Designing a minibinder against Agathobacter rectalis resolvase

The target is a resolvase from Agathobacter rectalis, possibly a single domain of it: MGKAKKKRNMMREEIPCIVFLSSNENKDEELAEKKENRQFKYIYDYAKAHGLVPVRIARRGCMSQNVCNQMFERCLSLMYKGKARAVVVANMASISSSMCDAYKKIGLINENGFKIFSVDEGELKLNLIGFKEEQNIEEKR

The starting binder has 65 residues: LEEELAKAILKSVKKGKAKSKKEGLKGLEIIADMLADDVDEEEKKKLEEAAEEVKKIIKEKFPKQ

The two are predicted to dock like this:
């Protein structure tokens, strides 16, 4: 009876994720590709250690920040469609060249019940929402 | 959303001063990935049109390299 638990033994719940590769190299596709390959190796090792299963890979390449922004929004759409439950990046700079914009994107993912992870920083959560603490509790309603 | 990504790709390929064919091919790769998803017919036509425009730009800028 307890022998066929291979599925449970593989483990802990594995989270399907989108690997988002962005090096901010928008002038040289070859350099962008090299940096993205390095990011993928870091992300792959992180994903294995944290129960994340890459099901889609989004590579920005030498595309502009505007394309990068639209690709990120597509990741959110794919998660809404149930294709994945998290996004994984190598570092904060992969999300956007602007930290303000990066925090917006993190917040969007968090607000929609999905997760975003960075190899450099771990799971990214927007703590700014917690500053308003007048009523503890019940903010979910 | 897919249409906006396709438009952004087309703009980027046009402005990229594409120093190599790889920039345009990357744009086509992204559009093809969107076409593999379930998109409605109207959006599919727009994505296909954007892909054709990117192909034209590649041929124009890198003819038979």
């Amino acid at each position: 009876m307890g022998k066929a638990k291979k599925k449970r033994n593989m483990m802990r719940e594995e989270i399907p994720c989108i690997v988002f590769l962005s090096s901010n190299e928008n002038k040289d596709e070859e350099l962008a590709e090299k940096k993205e390959n390095r990011q993928f190796k870091y992300i792959y090792d992180y994903a294995k250690a944290h129960g994340l299963v890459p099901v889609r890979i989004a590579r920005r390449g030498c595309m502009s920040q505007n394309v990068c922004n639209q690709m990120f929004e597509r990741c959110l759409s794919l998660m809404y469609k149930g294709k994945a439950r998290a996004v994984v990046v190598a570092n904060m700079a992969s999300i956007s060249s602007s930290m303000c914009d990066a925090y917006k994107k993190i917040g969007l993912i968090n607000e929609n019940g999905f997760k975003i992870f960075s190899v450099d920083e771990g799971e990214l959560k927007l703590n700014l929402i917690g500053f308003k603490e007048e009523q503890n509790i019940e903010e979910k309603r | 959303l897919e249409e906006e990504l396709a438009k952004a790709i087309l703009k980027s390929v046009k402005k990229g001063k594409a120093k190599s064919k790889k920039e345009g091919l990357k744009g086509l790769e992204i559009i093809a990935d969107m076409l593999a998803d379930d998109v409605d017919e109207e959006e599919k036509k727009k994505l296909e049109e954007a892909a054709e425009e990117v192909k034209k730009i590649i041929k124009e800028k890198f003819p038979k390299q």

The site has a hydrophobic middle, the target's C62, M63, V67 and M71, flanked by acidic E29 and basic R56, R59 and R74. The binder covers the middle with L5, A8 and I9 from helix 1 and I30 from helix 2, while charged residues on helix 2 and the following loop meet the flanks. All structures and changes in binding here are predictions, not measurements. Edits are always to the binder, and each mutant is made from and compared with the reference, the best design so far.

We begin with L5M/K26Y. L5 lies against the target's Q70, M71 and R74. K26, on helix 2, touches the target's E29, G61 and M63 and hydrogen-bonds to the R59 backbone, close to that arginine's like charge. The pair is predicted to be neutral and is not kept. The binder shifts, putting methionine against target E73 and R74 and tyrosine on M63, V67 and M71, perhaps trading one comparable fit for another.

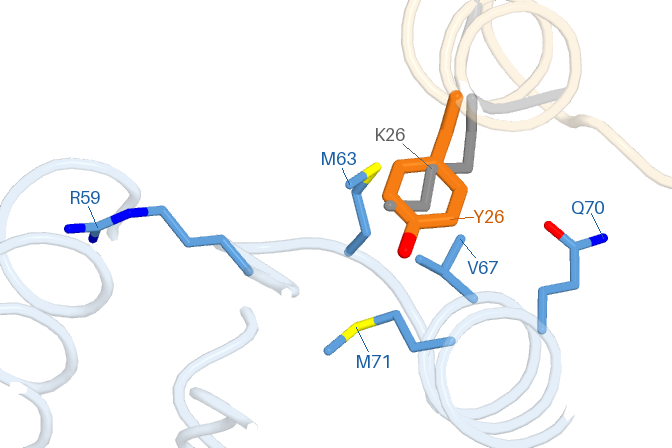
K26Y near target M63, V67 and M71, with the old binder overlaid on the new pose, the old side chain gray, the new orange and target residues blue. Dashes in these pictures mark polar contacts in a single prediction; the text follows the consensus of the predictions, so the two can differ.

L5K/E23D/K26S/D37P changes the same two positions, plus E23, which rests on target C62, and the loop residue D37, which forms salt bridges with target R56 and R74. The modelled interaction gets weaker. No reliable placement emerges, though a lysine would plausibly suit the hydrophobic middle poorly.

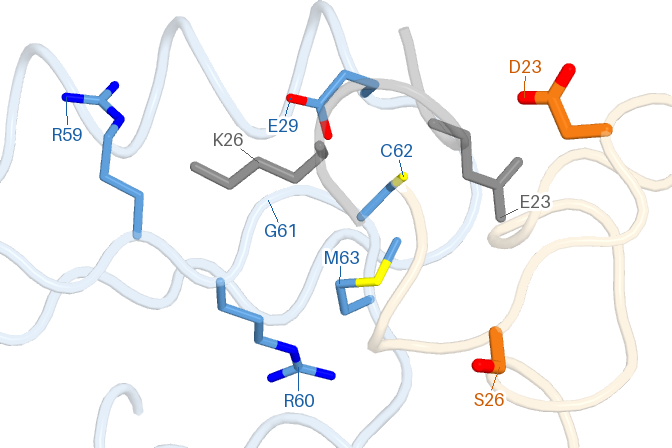
K26S and E23D overlaid on the earlier pose, near target E29 and R59 through M63.

In L1E/E2R/K22T/M34K, the outgoing L1 touches target S77, E2 grazes R74 and K81, and K22 and M34 of helix 2 lean on E29 and R74 respectively. This mutant is expected to be a weaker binder. Its position is uncertain, but two new positive charges near target R74 may be repelled.

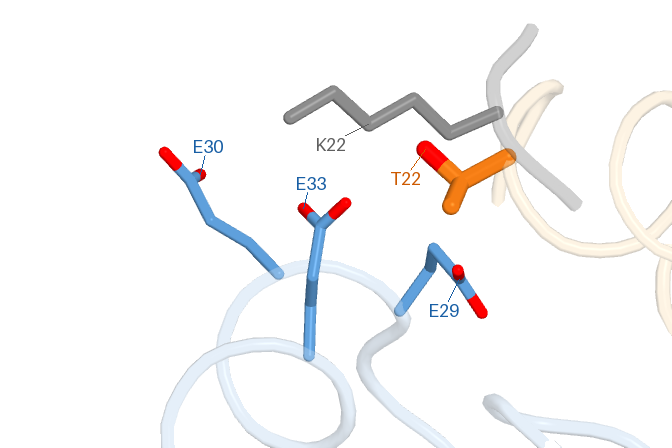
K22T overlaid on the earlier pose, near target E29, E30 and E33.

K22H/E23I/D37E/D38Y replaces the partners of target E29, C62 and the R56 and R74 pair, along with D38, a loop residue with no regular partner. It is predicted to destabilize the complex. The binder finds no dependable placement, so contacts cannot tell us why.

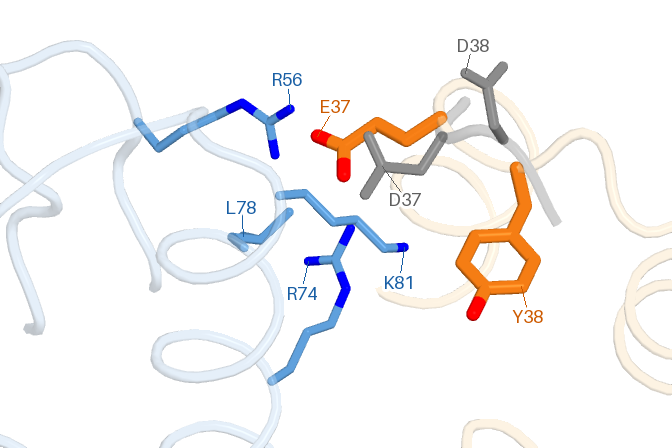
D37E and D38Y overlaid on the earlier pose, near target R56, R74, L78 and K81.

K22I/K26E exchanges both lysines that touch target E29. The change is predicted to be deleterious, with the docking unresolved. Glutamate might have complemented target R59, but removing two positive charges and adding an acid beside E29 may cost more.

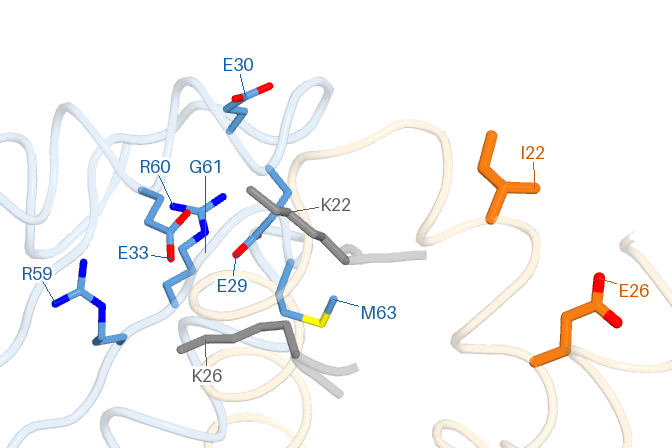
K26E and K22I overlaid on the earlier pose, near target E29, E33 and R59.

S12D/K26H pairs another replacement of the lysine beside target R59 with an edit on helix 1, where S12 only brushes target M63, S64 and V67. It is predicted to stabilize the complex and becomes the reference. D12 settles against M63 and V67 and hydrogen-bonds to both the backbone and side chain of S64. H26 keeps the bond to the R59 backbone and adds one to its side chain. A carboxylate is a good acceptor, and a mostly neutral histidine should ease repulsion, so either edit could be responsible.

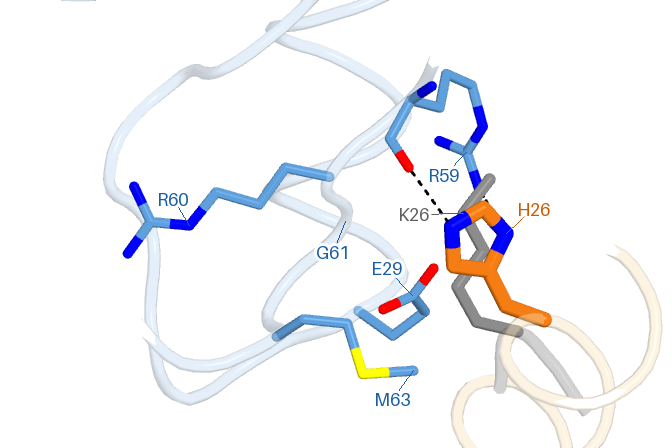
K26H beside target E29, R59, G61 and M63.

M34F/D37N alters the methionine lying on target R74 and the aspartate bridging R56 and R74. The modelled interaction gets much weaker, and no clear binding mode remains. The ring's bulk, the lost charge or both may be to blame.

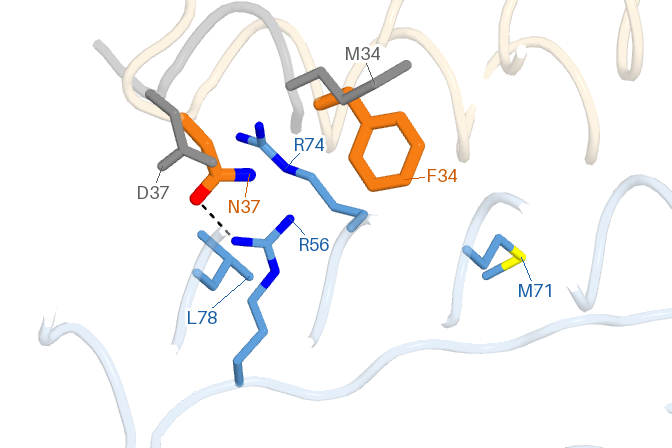
D37N and M34F near target R56, M71, R74 and L78.

A8K/I30K puts lysines where alanine meets target V67 and isoleucine meets M71. This is predicted to be strongly deleterious. The geometry is unreliable, but burying charges against hydrophobic side chains is a likely cause.

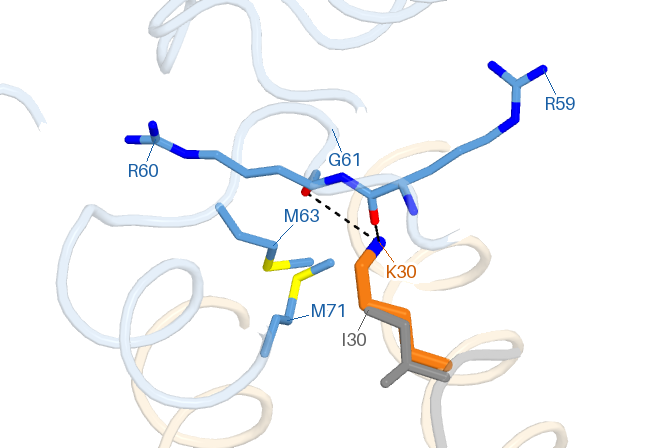
I30K near target R59, M63 and M71.

Next is L5H/A8Q/K22Q/D33E. L5 and A8 cover the target's helix from V67 to R74, K22 now pairs with target E33, and D33 of helix 2 pairs with R74. We expect a much weaker binder from the prediction. Without a trustworthy pose, I can only suspect the polar replacements on helix 1 and disturbed salt bridges.

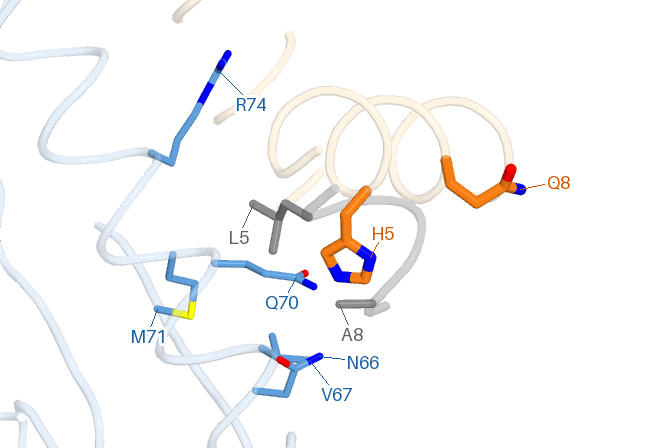
L5H and A8Q near target N66, V67, Q70, M71 and R74.

I30L/D37S revisits the contact with target M71 and the salt bridges to R56 and R74. Predicted binding is essentially unchanged, and the reference stays. Leucine still meets M71, serine hydrogen-bonds to R74, and the binder's E2 switches its salt bridge from K81 to R74. The charge at 37 thus seems dispensable here, perhaps because E2 compensates.

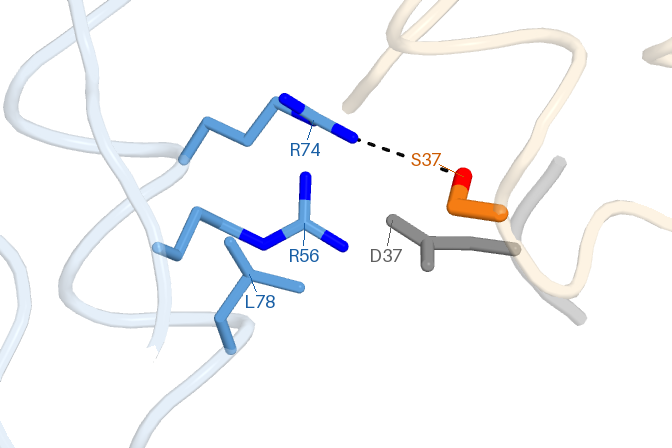
D37S beside target R56, R74 and L78.

E23Q/V39I changes the glutamate on target C62 and a loop valine with no lasting target contact. It is predicted to stabilize the complex greatly, and both edits join the reference. Q23 touches C62 and M63 and hydrogen-bonds to the C62 backbone, while I39 stays out of contact. An amide can donate a hydrogen bond where a carboxylate cannot, which offers an explanation, although neither edit is tested alone.

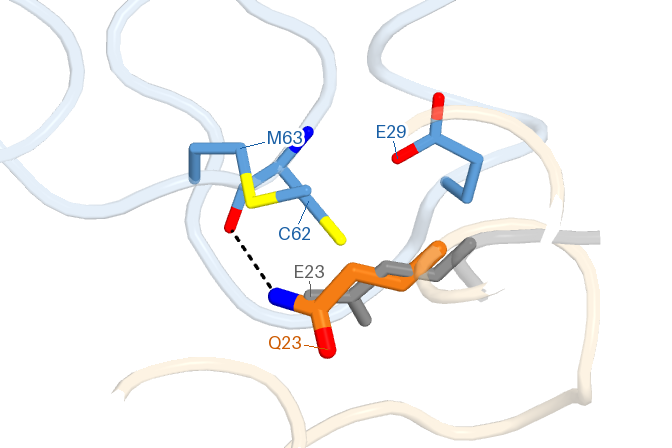
E23Q beside target E29, C62 and M63.

K11N/S20T edits helix 1 and the loop after it, at residues that do not regularly meet the target. The modelled interaction weakens. Neither new residue engages, and the binder's H26 picks up a contact with target M63, which does not explain the loss.

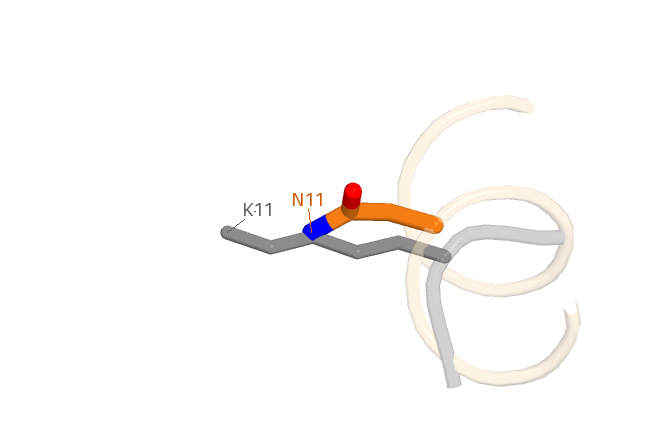
K11N, with no target residue near enough to draw.

In L5V/A8I/A18L/D33E, the old L5 touches target Q70 and M71, A8 touches V67, the loop's A18 skims K27, and D33 pairs with R74. The set is predicted to destabilize the complex severely. V5 and E33 make only glancing contacts, I8 and L18 make no steady ones, and the binder's D12 loses its bond to the target's S64 backbone. Beta-branched side chains may keep helix 1 from seating.

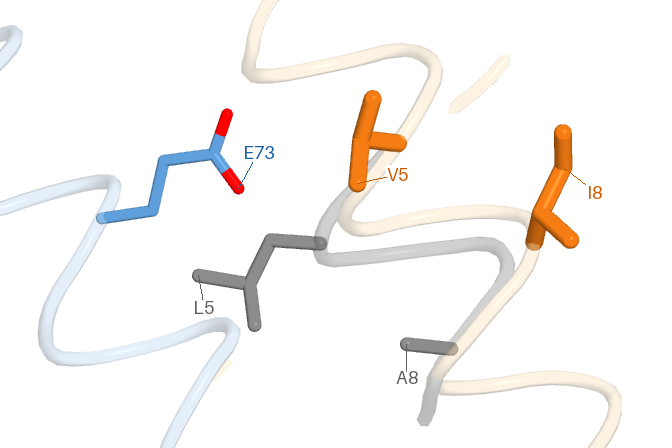
L5V and A8I near target E73, with the old binder overlaid on the new pose.

A18L/S20T stays within the loop between the helices, where A18 skims target K27 and S20 has no steady partner. It is expected to be a weaker binder. L18 does not engage and T20 just reaches target E29, so contacts say little; the loop's shape may be affected.

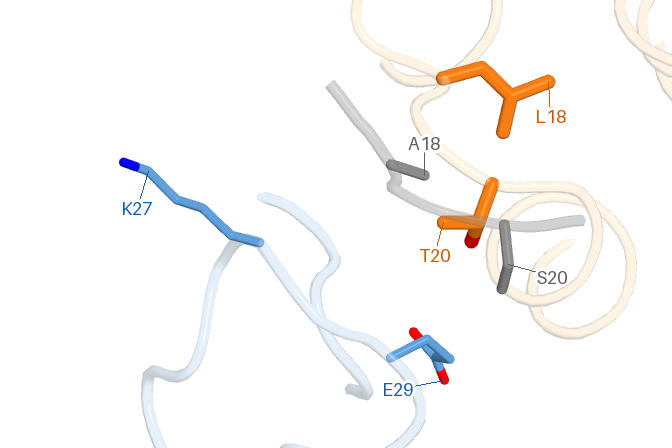
S20T and A18L near target K27 and E29.

S20T/G24I combines that serine edit with one at a helix 2 glycine, also without a target partner. The result is predicted to be strongly deleterious. Neither newcomer holds a target contact, yet the binder's D12 and Q23 both come away from M63. Isoleucine may crowd the binder's own fold and displace them.

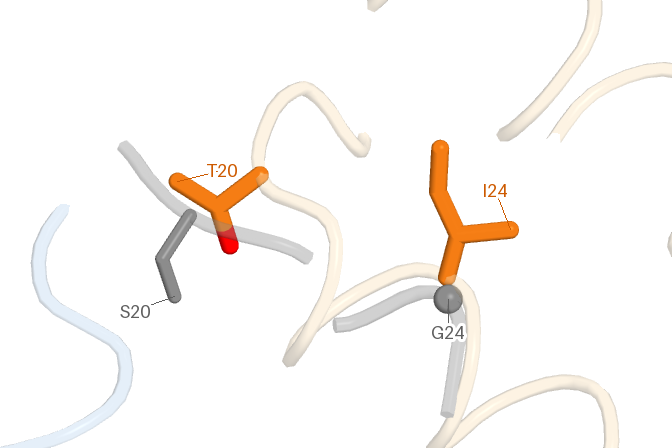
S20T and G24I, with no target residue near enough to draw.

E2A/A18L/I30V/M34V replaces residues that respectively pair with target K81, skim K27, and rest on M71 and R74. The modelled interaction gets stronger, making this the reference. V34 still meets R74, V30 only grazes R59, and A2 and L18 have no steady partners. The binder's A8 and K19 gain contacts with target N66 and K27, while D33 loses its salt bridge. Smaller side chains on helix 2 may let the binder settle differently, but no single edit can be credited.

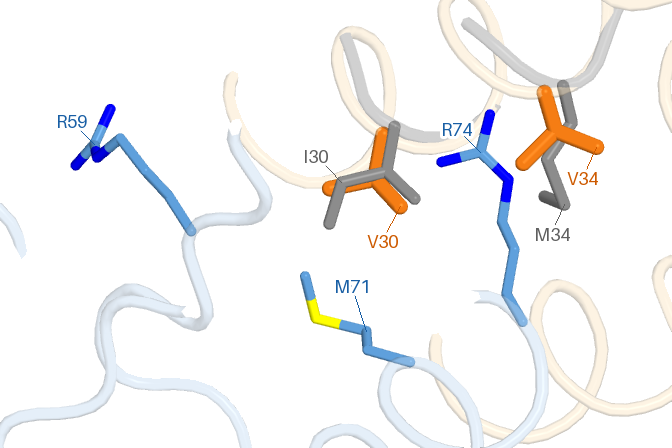
M34V and I30V near target R59, M71 and R74.

That mutant is the best overall and is expected to be a much stronger binder than the start, with a confidently predicted interface. It carries E2A/S12D/A18L/E23Q/K26H/I30V/M34V/V39I: LAEELAKAILKDVKKGKLKSKKQGLHGLEVIADVLADDIDEEEKKKLEEAAEEVKKIIKEKFPKQ

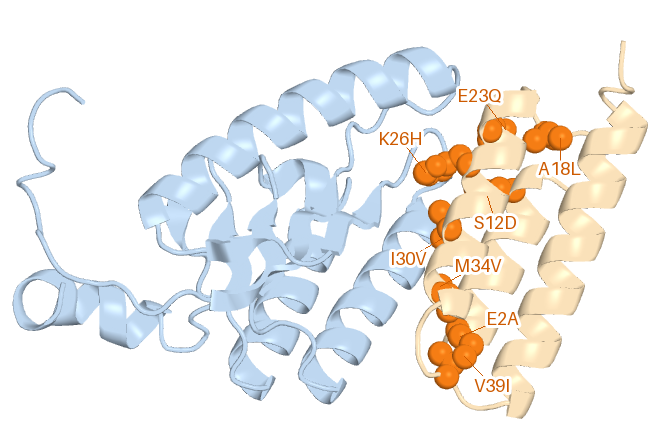
The final complex, with the target pale blue, the binder pale orange and side chains that differ from the start as orange spheres.

Since every mutant combines edits, the lessons for single positions are inferences. The predictions favor hydrogen-bonding side chains along the target's R59 to S64 stretch: aspartate at binder position 12 for S64, glutamine at 23 beside C62 and M63, and histidine at 26 for R59. On helix 1 they favor a hydrophobic face of L5, a small A8 and I9 against target V67, Q70 and M71. On the flanks they favor keeping the binder's K22 beside the target's acidic E29, E30 and E33, and its D33 and D37 toward R74, with D37 also reaching R56, although serine at 37 is tolerated alongside I30L. Modest aliphatic residues suit binder positions 30 and 34.

The predictions disfavor mutants that put lysine at 5, 8, 30 or 34, enlarge A8 or G24, place phenylalanine at 34, replace K22, lengthen D33, or carry S20T.